The target is a bacterial acyl carrier protein.

Target sequence: MSQDVLAKLIDVASQHFKVDRTTLTPETDFFKELGINSFQALSLLSEIEKKFSIEIPDYELQGVNTFNQLAEVISSRIG

Starting nanobody, numbered sequentially along the chain: EVQLVESGGGLVQPGGSLTLSCAASGSTSSIGTMAWYRQAPGKKRELVAGISIGGSATYMDSVKGRFTISRDNAKNSVYLQMNSLRAEDTAVYYCAANNIYQPSFLGIYWGQGTLVTVSS

A model of the two together, with the target as the first chain:
Amino acid sequence: MSQDVLAKLIDVASQHFKVDRTTLTPETDFFKELGINSFQALSLLSEIEKKFSIEIPDYELQGVNTFNQLAEVISSRIG
Amino acid sequence: EVQLVESGGGLVQPGGSLTLSCAASGSTSSIGTMAWYRQAPGKKRELVAGISIGGSATYMDSVKGRFTISRDNAKNSVYLQMNSLRAEDTAVYYCAANNIYQPSFLGIYWGQGTLVTVSS
Repeated sequence: MSQDVLAKLIDVASQHFKVDRTTLTPETDFFKELGINSFQALSLLSEIEKKFSIEIPDYELQGVNTFNQLAEVISSRIG
Repeated sequence: EVQLVESGGGLVQPGGSLTLSCAASGSTSSIGTMAWYRQAPGKKRELVAGISIGGSATYMDSVKGRFTISRDNAKNSVYLQMNSLRAEDTAVYYCAANNIYQPSFLGIYWGQGTLVTVSS
């Protein structure tokens, strides 16, 4: 997994949710720790697909709750 | 488990108006924010408007000033008033609701959709 993908993801999420990027870690659970609901998560997904020029099928997102997990999915689609 | 049923779609001329309705049934105490999404042929579903339990509404930029979302918590229903309709508003419109006890990428209840066609 590329550290560049994780760093870009955290940057996108920081801007999207307007959260101080220094408070976000690879293990941050964006549902529990940022209080993000499912619609906000889908909105972030849209921004990610644009940023990385990828499409992520819904079934790859089951159980994805942290930036590390999401970065892994992104990395597999950049390929 | 929650079921969402949309109604009110149809064929309308540009500049016209349409009201979409969506009624929720089942385990409705789990419903938080309700929303309308739409999907045009060959495009991904996109958020049109959302409304919180408390009535706070958000809209995508292209519909601001033309569309109004509202909800009736007693009836577990959400509505979308669409005015000044344009051809680009043609899409299948989906009602959606999140499960407040299961926040995840996939923790959204979806309706079956109602077709809106804006054609001159």

All structures and binding changes described here are predictions of a computational model, not measurements.

The first candidate has tyrosine in place of the binder's Gly107, a residue of the CDR3 loop that makes a backbone hydrogen bond to target Ser38. The substitution is predicted to reduce affinity sharply relative to the starting design, which remains the running best. No reliable bound arrangement emerges. The loop may lack room for a side chain here, or need a backbone shape that glycine adopts most easily.

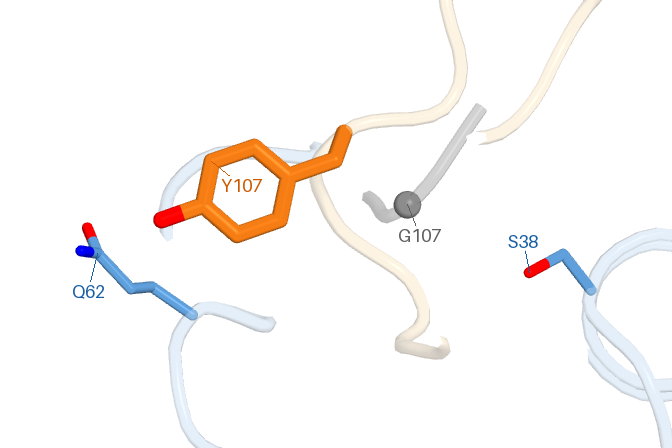
Tyrosine in place of Gly107 near target Ser38 and Gln62, with the old residue in gray, the new one in orange and target residues in blue. Only one of the repeated predictions is pictured each time, with dashes for its possible hydrogen bonds; some don't hold up in repeat predictions, and the text doesn't count them.

The next candidate combines valine in place of Thr33, which lies in CDR1 against target Phe39, with histidine in place of Gly107, beside target Ser38. Modelled with the target, this variant is seemingly a much weaker binder. Its position on the target is uncertain. Losing the glycine could suffice to explain this, so the effect of valine is unknown.

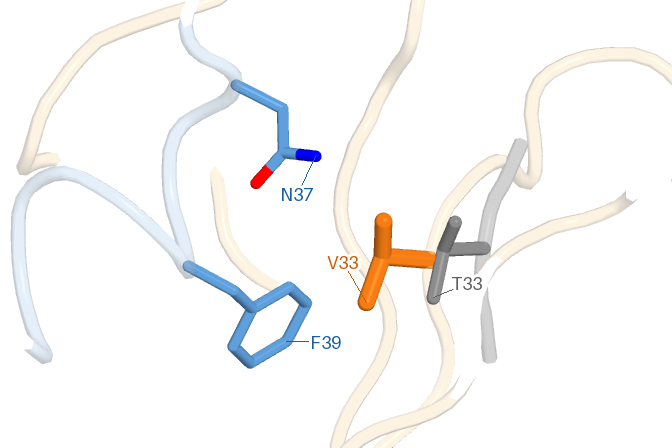
Valine in place of Thr33, with target Asn37 and Phe39.

Glycine in place of Pro103 and threonine in place of Ile108 come together in CDR3. The proline rests on target Phe31, and the isoleucine on target Ser38, Phe39 and Leu42. Predicted binding falls far below that of the running best. The model cannot settle on a complex. A looser loop and a smaller hydrophobic surface are both plausible causes.

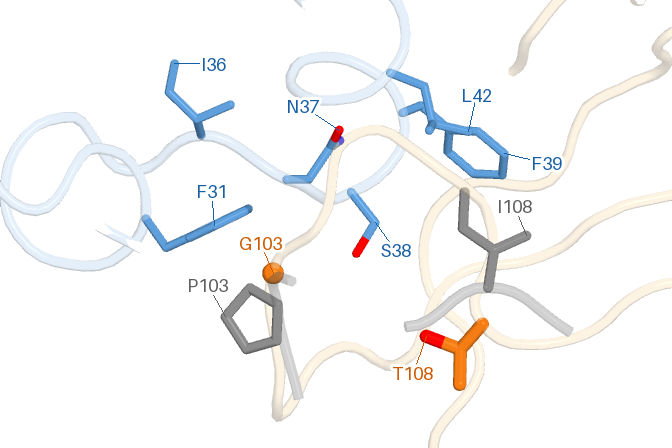
Glycine in place of Pro103 and threonine in place of Ile108, overlaid on the earlier design's pose near target Phe31, Ser38, Phe39 and Leu42.

Another candidate has tyrosine in place of Phe105, whose ring reaches from CDR3 to target Phe30, Phe31, Ala41, Leu61, Val64 and Leu70. This is likely a major setback. No dependable binding mode is found. Tyrosine adds only a hydroxyl, which suggests that this hydrophobic pocket poorly accommodates the extra length or polarity.

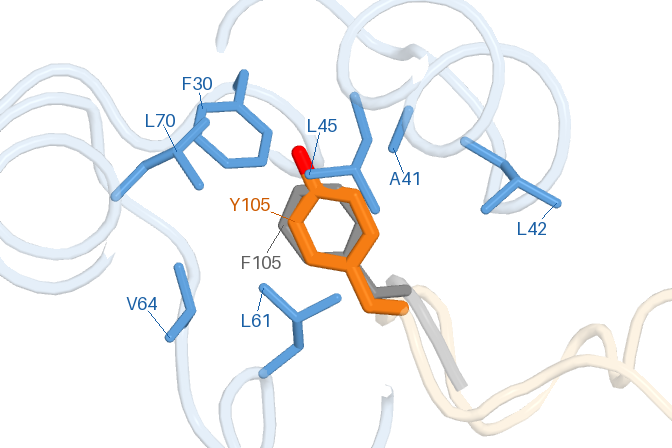
Tyrosine in place of Phe105, among target residues including Phe30, Ala41, Leu61, Val64 and Leu70.

Arginine in place of Asn98 is paired with threonine in place of Pro103. The original CDR3 residues contact target Phe39 and Phe31, respectively. The pair reduces predicted affinity. The binder shifts, with Arg98 meeting target Leu42 and Thr103 only grazing target Phe31 and Asn65. Binder Thr33 gains hydrogen bonds and packing with target Ser38, but binder Ala35, Tyr37 and Ala96 all leave target Phe39. That loss probably outweighs the new contacts, although neither substitution can be singled out.

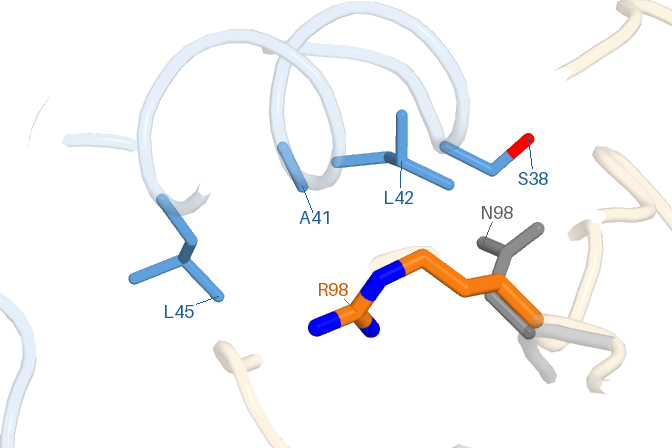
Arginine in place of Asn98 near target Ser38, Ala41, Leu42 and Leu45, with the old binder overlaid on the new pose.

The following candidate carries arginine in place of Ile108, which lies against target Ser38, Phe39 and Leu42. In the model, it appears to bind far more weakly than the running best. Its placement is unresolved. A long, charged side chain presumably suits this largely nonpolar stretch of helix poorly.

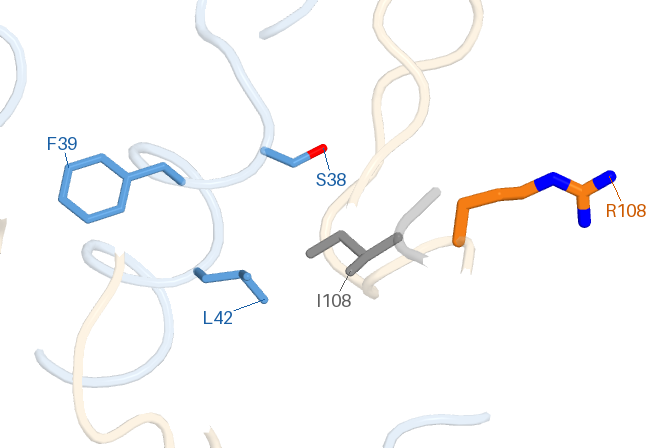
Arginine in place of Ile108, with target Ser38, Phe39 and Leu42.

Valine in place of Ala96 enlarges a residue at the base of CDR3 that touches target Phe39. The variant's computed binding greatly underperforms the running best. Valine still touches the same ring, so the contacts do not explain the result. Crowding by the branched side chain is one possibility.

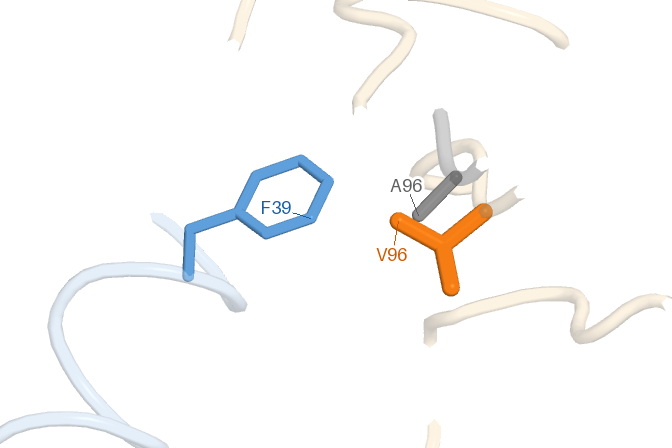
Valine in place of Ala96, beside target Phe39.

Threonine in place of Gly107 puts a small polar side chain at the site of the backbone hydrogen bond to target Ser38. It is likely a severe setback. The complex cannot be modelled with confidence. Because threonine fares as tyrosine does, the restriction seems to extend beyond large rings to modest side chains.

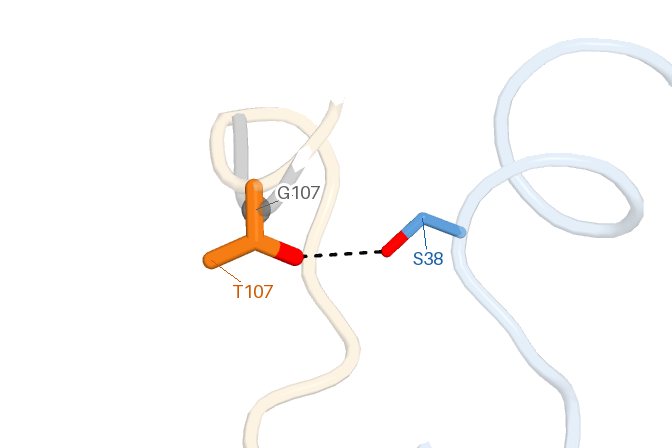
Threonine in place of Gly107, beside target Ser38.

The next candidate has glutamate in place of Thr33, the CDR1 neighbor of target Phe39. The substitution enhances predicted affinity, and this candidate becomes the running best. Glu33 keeps the ring contact and adds a hydrogen bond to target Asn37. Elsewhere, binder Tyr37 gains contact with target Leu42, and binder Leu106 with target Leu61. Glutamate probably fits because its methylene groups can lie along the ring while its carboxylate reaches a polar partner.

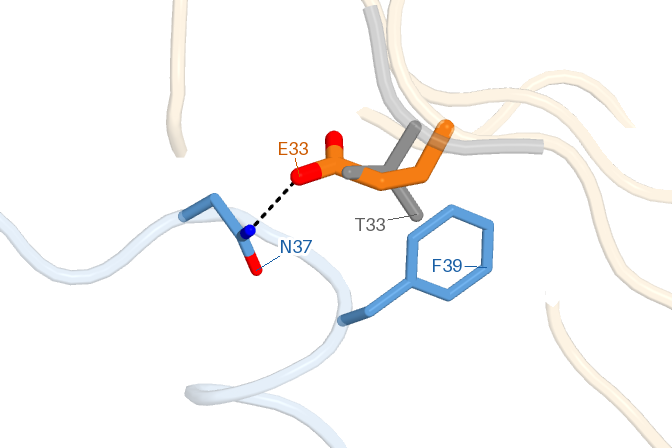
Glutamate in place of Thr33, with target Asn37 and Phe39.

With Glu33 retained, proline in place of Ile100 alters a CDR3 residue that has no consistent contact with the target. The modelled variant is seemingly a stronger binder and is carried forward. Pro100 likewise makes no lasting contact, but binder Pro103 now reaches target Asn37. The benefit may be indirect, since proline restricts the backbone and could hold the loop nearer its bound shape.

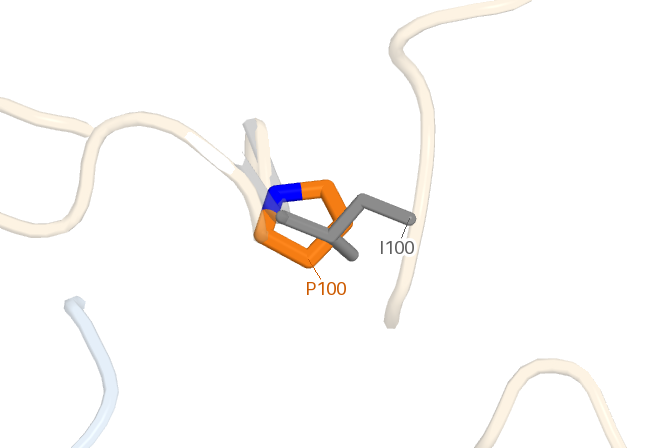
Proline in place of Ile100, with no target residue close enough to be drawn.

Aspartate in place of Asn98 is then combined with valine in place of Ile108. Both original residues touch target Phe39, and the isoleucine also meets target Ser38 and Leu42. Predicted binding outperforms the running best, so both substitutions join Glu33 and Pro100. Asp98 stays on target Phe39, while Val108 keeps target Ser38 and Phe39 but gives up Leu42. Binder Gly107 also loses its hydrogen bond to target Ser38. These losses do not account for a gain. Both changes roughly preserve side-chain shape and may refine the fit, but their contributions cannot be separated.

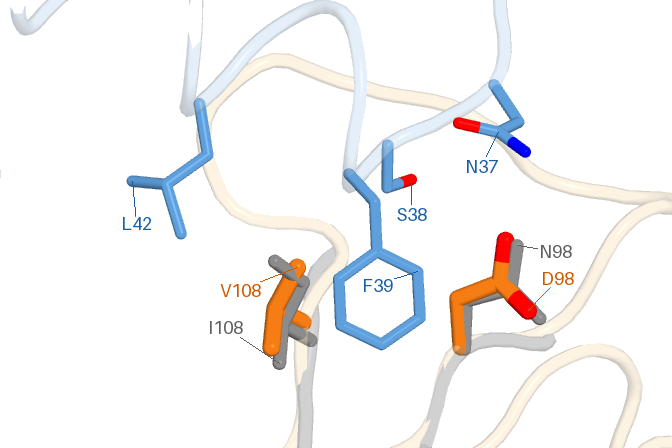
Aspartate in place of Asn98 and valine in place of Ile108, with target Asn37, Ser38, Phe39 and Leu42.

A further candidate has tyrosine in place of Phe105 and histidine in place of Leu106. The phenylalanine occupies the target's hydrophobic pocket, where it now also touches Leu45, and the leucine lies against target Asp58, Leu61 and Gln62. The combination is likely a large setback. Tyr105 forms a hydrogen bond to the backbone of target Val64 but loses target Leu70, and His106 only brushes target Asp58 and Gln62. The binder's framework residues Tyr37 and Trp110 both lose target Leu42. The new hydrogen bond apparently does not repay the lost nonpolar packing.

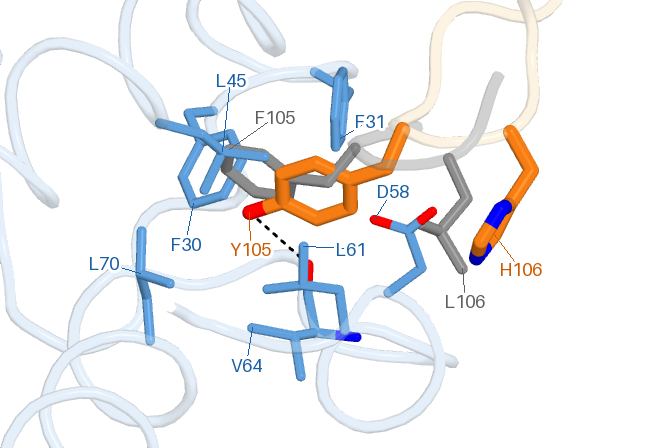
Tyrosine in place of Phe105 and histidine in place of Leu106, with target residues including Phe30, Asp58, Leu61, Val64 and Leu70.

Tyrosine in place of Leu106 changes only the CDR3 residue facing target Asp58, Leu61 and Gln62. The substitution greatly reduces computed affinity. Tyr106 retains the latter two contacts but not the aspartate, and target Leu42 exchanges binder Tyr37 for Val108. The larger, flat ring may fit less closely than leucine and disturb nearby packing.

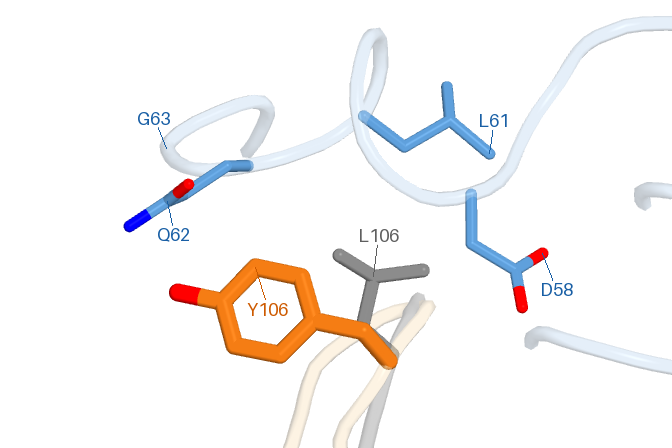
Tyrosine in place of Leu106, with target Asp58, Leu61, Gln62 and Gly63.

Phenylalanine in place of Asp98 introduces a ring where the binder touches target Phe39. Modelled in the complex, this variant seems a far weaker binder. Phe98 spreads across target Ser38, Phe39 and Leu42. Target Phe39 gains binder Leu47 but loses binder Tyr37 and Ala96, while binder Val108 leaves target Ser38. As in the candidate containing Arg98, bulk here may displace the target's ring from its seat.

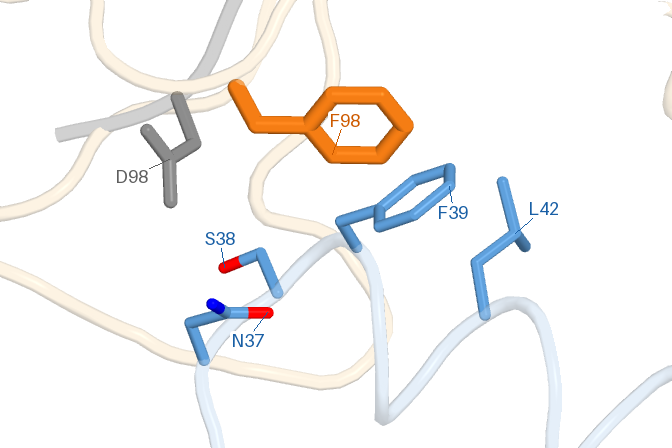
Phenylalanine in place of Asp98, with target Asn37, Ser38, Phe39 and Leu42.

Aspartate in place of Leu106 again alters the contact with target Asp58, Leu61 and Gln62. Expected binding trails the running best by a wide margin. Asp106 forms a hydrogen bond to target Gln62 but loses the leucine's packing, and target Leu42 again trades binder Tyr37 for Val108. Lost hydrophobic contact is a likely cause, perhaps compounded by repulsion from target Asp58.

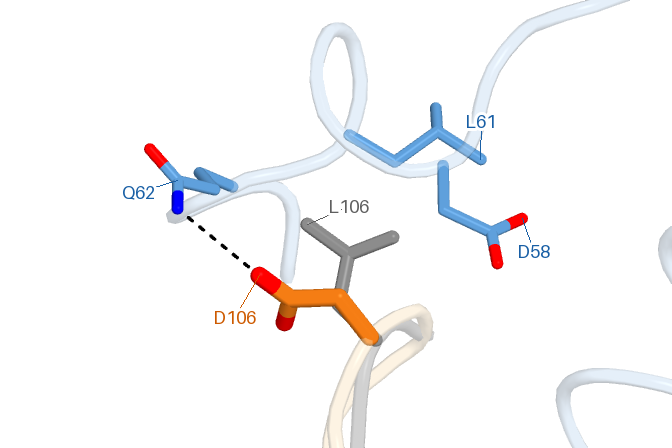
Aspartate in place of Leu106, with target Asp58, Leu61 and Gln62.

Another candidate has lysine in place of Gly107, which in the running best only skims target Ser38. This is likely a major setback. The model gives no trustworthy complex. Since the hydrogen bond is already absent from the running best, the value of glycine probably lies in its size or backbone freedom.

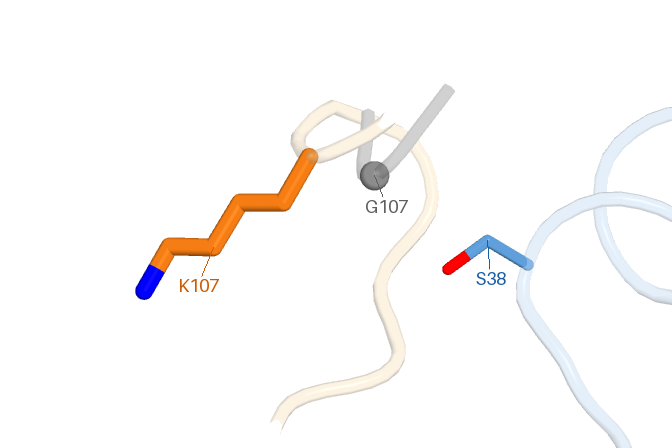
Lysine in place of Gly107, beside target Ser38.

Arginine in place of Pro103 changes the residue resting on target Phe31 and Asn37. The substitution is predicted to lower affinity steeply. Arg103 keeps both partners, and target Leu42 passes from binder Tyr37 to Val108, so the contacts explain little. Proline may matter chiefly for the shape it gives the loop.

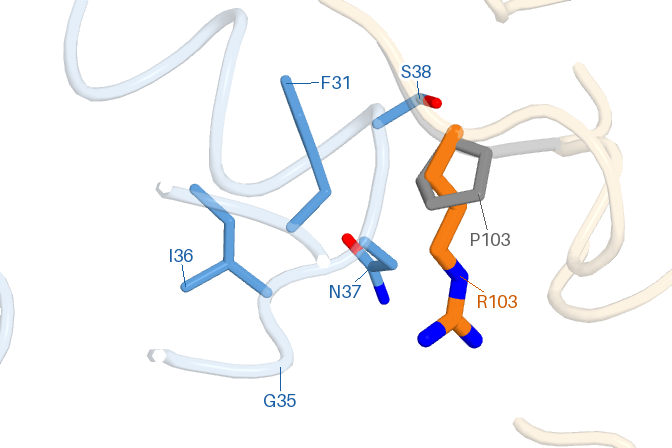
Arginine in place of Pro103, with target Phe31, Gly35, Ile36, Asn37 and Ser38.

Valine in place of Met34 is paired with asparagine in place of Val108. The CDR1 methionine has only marginal contact with target Phe39, whereas Val108 sits against target Ser38 and Phe39. The modelled variant appears to bind much more weakly. Its bound geometry is uncertain. A penalty for polarity at binder position 108 would agree with the threonine and arginine candidates, but the change at position 34 may also contribute.

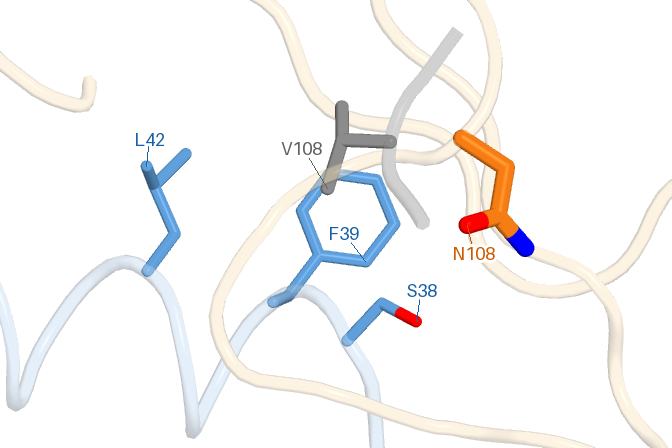
Asparagine in place of Val108, overlaid on the earlier design's pose near target Ser38, Phe39 and Leu42.

The best design overall has glutamate in place of Thr33, aspartate in place of Asn98, proline in place of Ile100 and valine in place of Ile108. It is predicted to bind far better than the starting nanobody, and its interface is modelled with confidence.

Final sequence: EVQLVESGGGLVQPGGSLTLSCAASGSTSSIGEMAWYRQAPGKKRELVAGISIGGSATYMDSVKGRFTISRDNAKNSVYLQMNSLRAEDTAVYYCAADNPYQPSFLGVYWGQGTLVTVSS

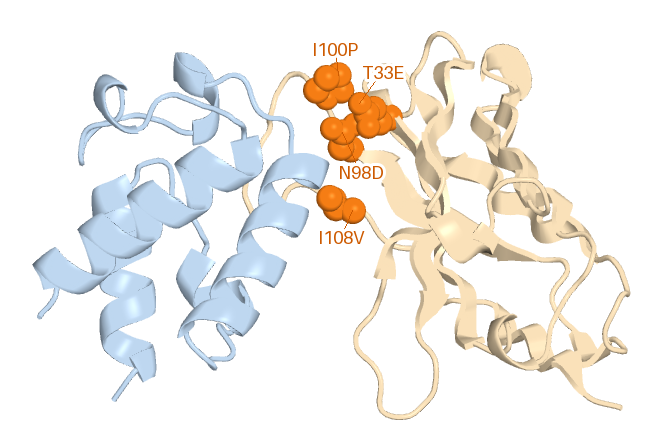
The whole final complex, with the target in pale blue, the binder in pale orange and the side chains that differ from the start as orange spheres.

The predictions favor a binder that engages two hydrophobic features of this target. One is the pocket formed by target Phe30, Phe31, Ala41, Leu45, Leu61, Val64 and Leu70, which prefers phenylalanine to tyrosine at binder position 105. Beside it, leucine at binder position 106 covers target Asp58, Leu61 and Gln62 and is favored over tyrosine or aspartate. The other feature is target Phe39, enclosed by binder Glu33, Ala35, Tyr37, Ala96, Asp98 and Val108, with binder Tyr37 and Trp110 covering nearby target Leu42. Here the binder does best with alanine at 96, compact aspartate and nonpolar valine as a pair at 98 and 108, and a glutamate at 33 that reaches target Asn37.

The predictions also favor prolines at binder positions 100 and 103 and glycine at 107, probably because they shape the loop that presents Phe105 and lets Ser104 make its backbone hydrogen bond to target Ser38. They argue against added bulk at binder positions 96 and 98, polar side chains at 105, 106 and 108, and replacement of Pro103 or Gly107. A new hydrogen bond accompanies better predicted binding when the hydrophobic packing is kept, and worse predicted binding when that packing is given up.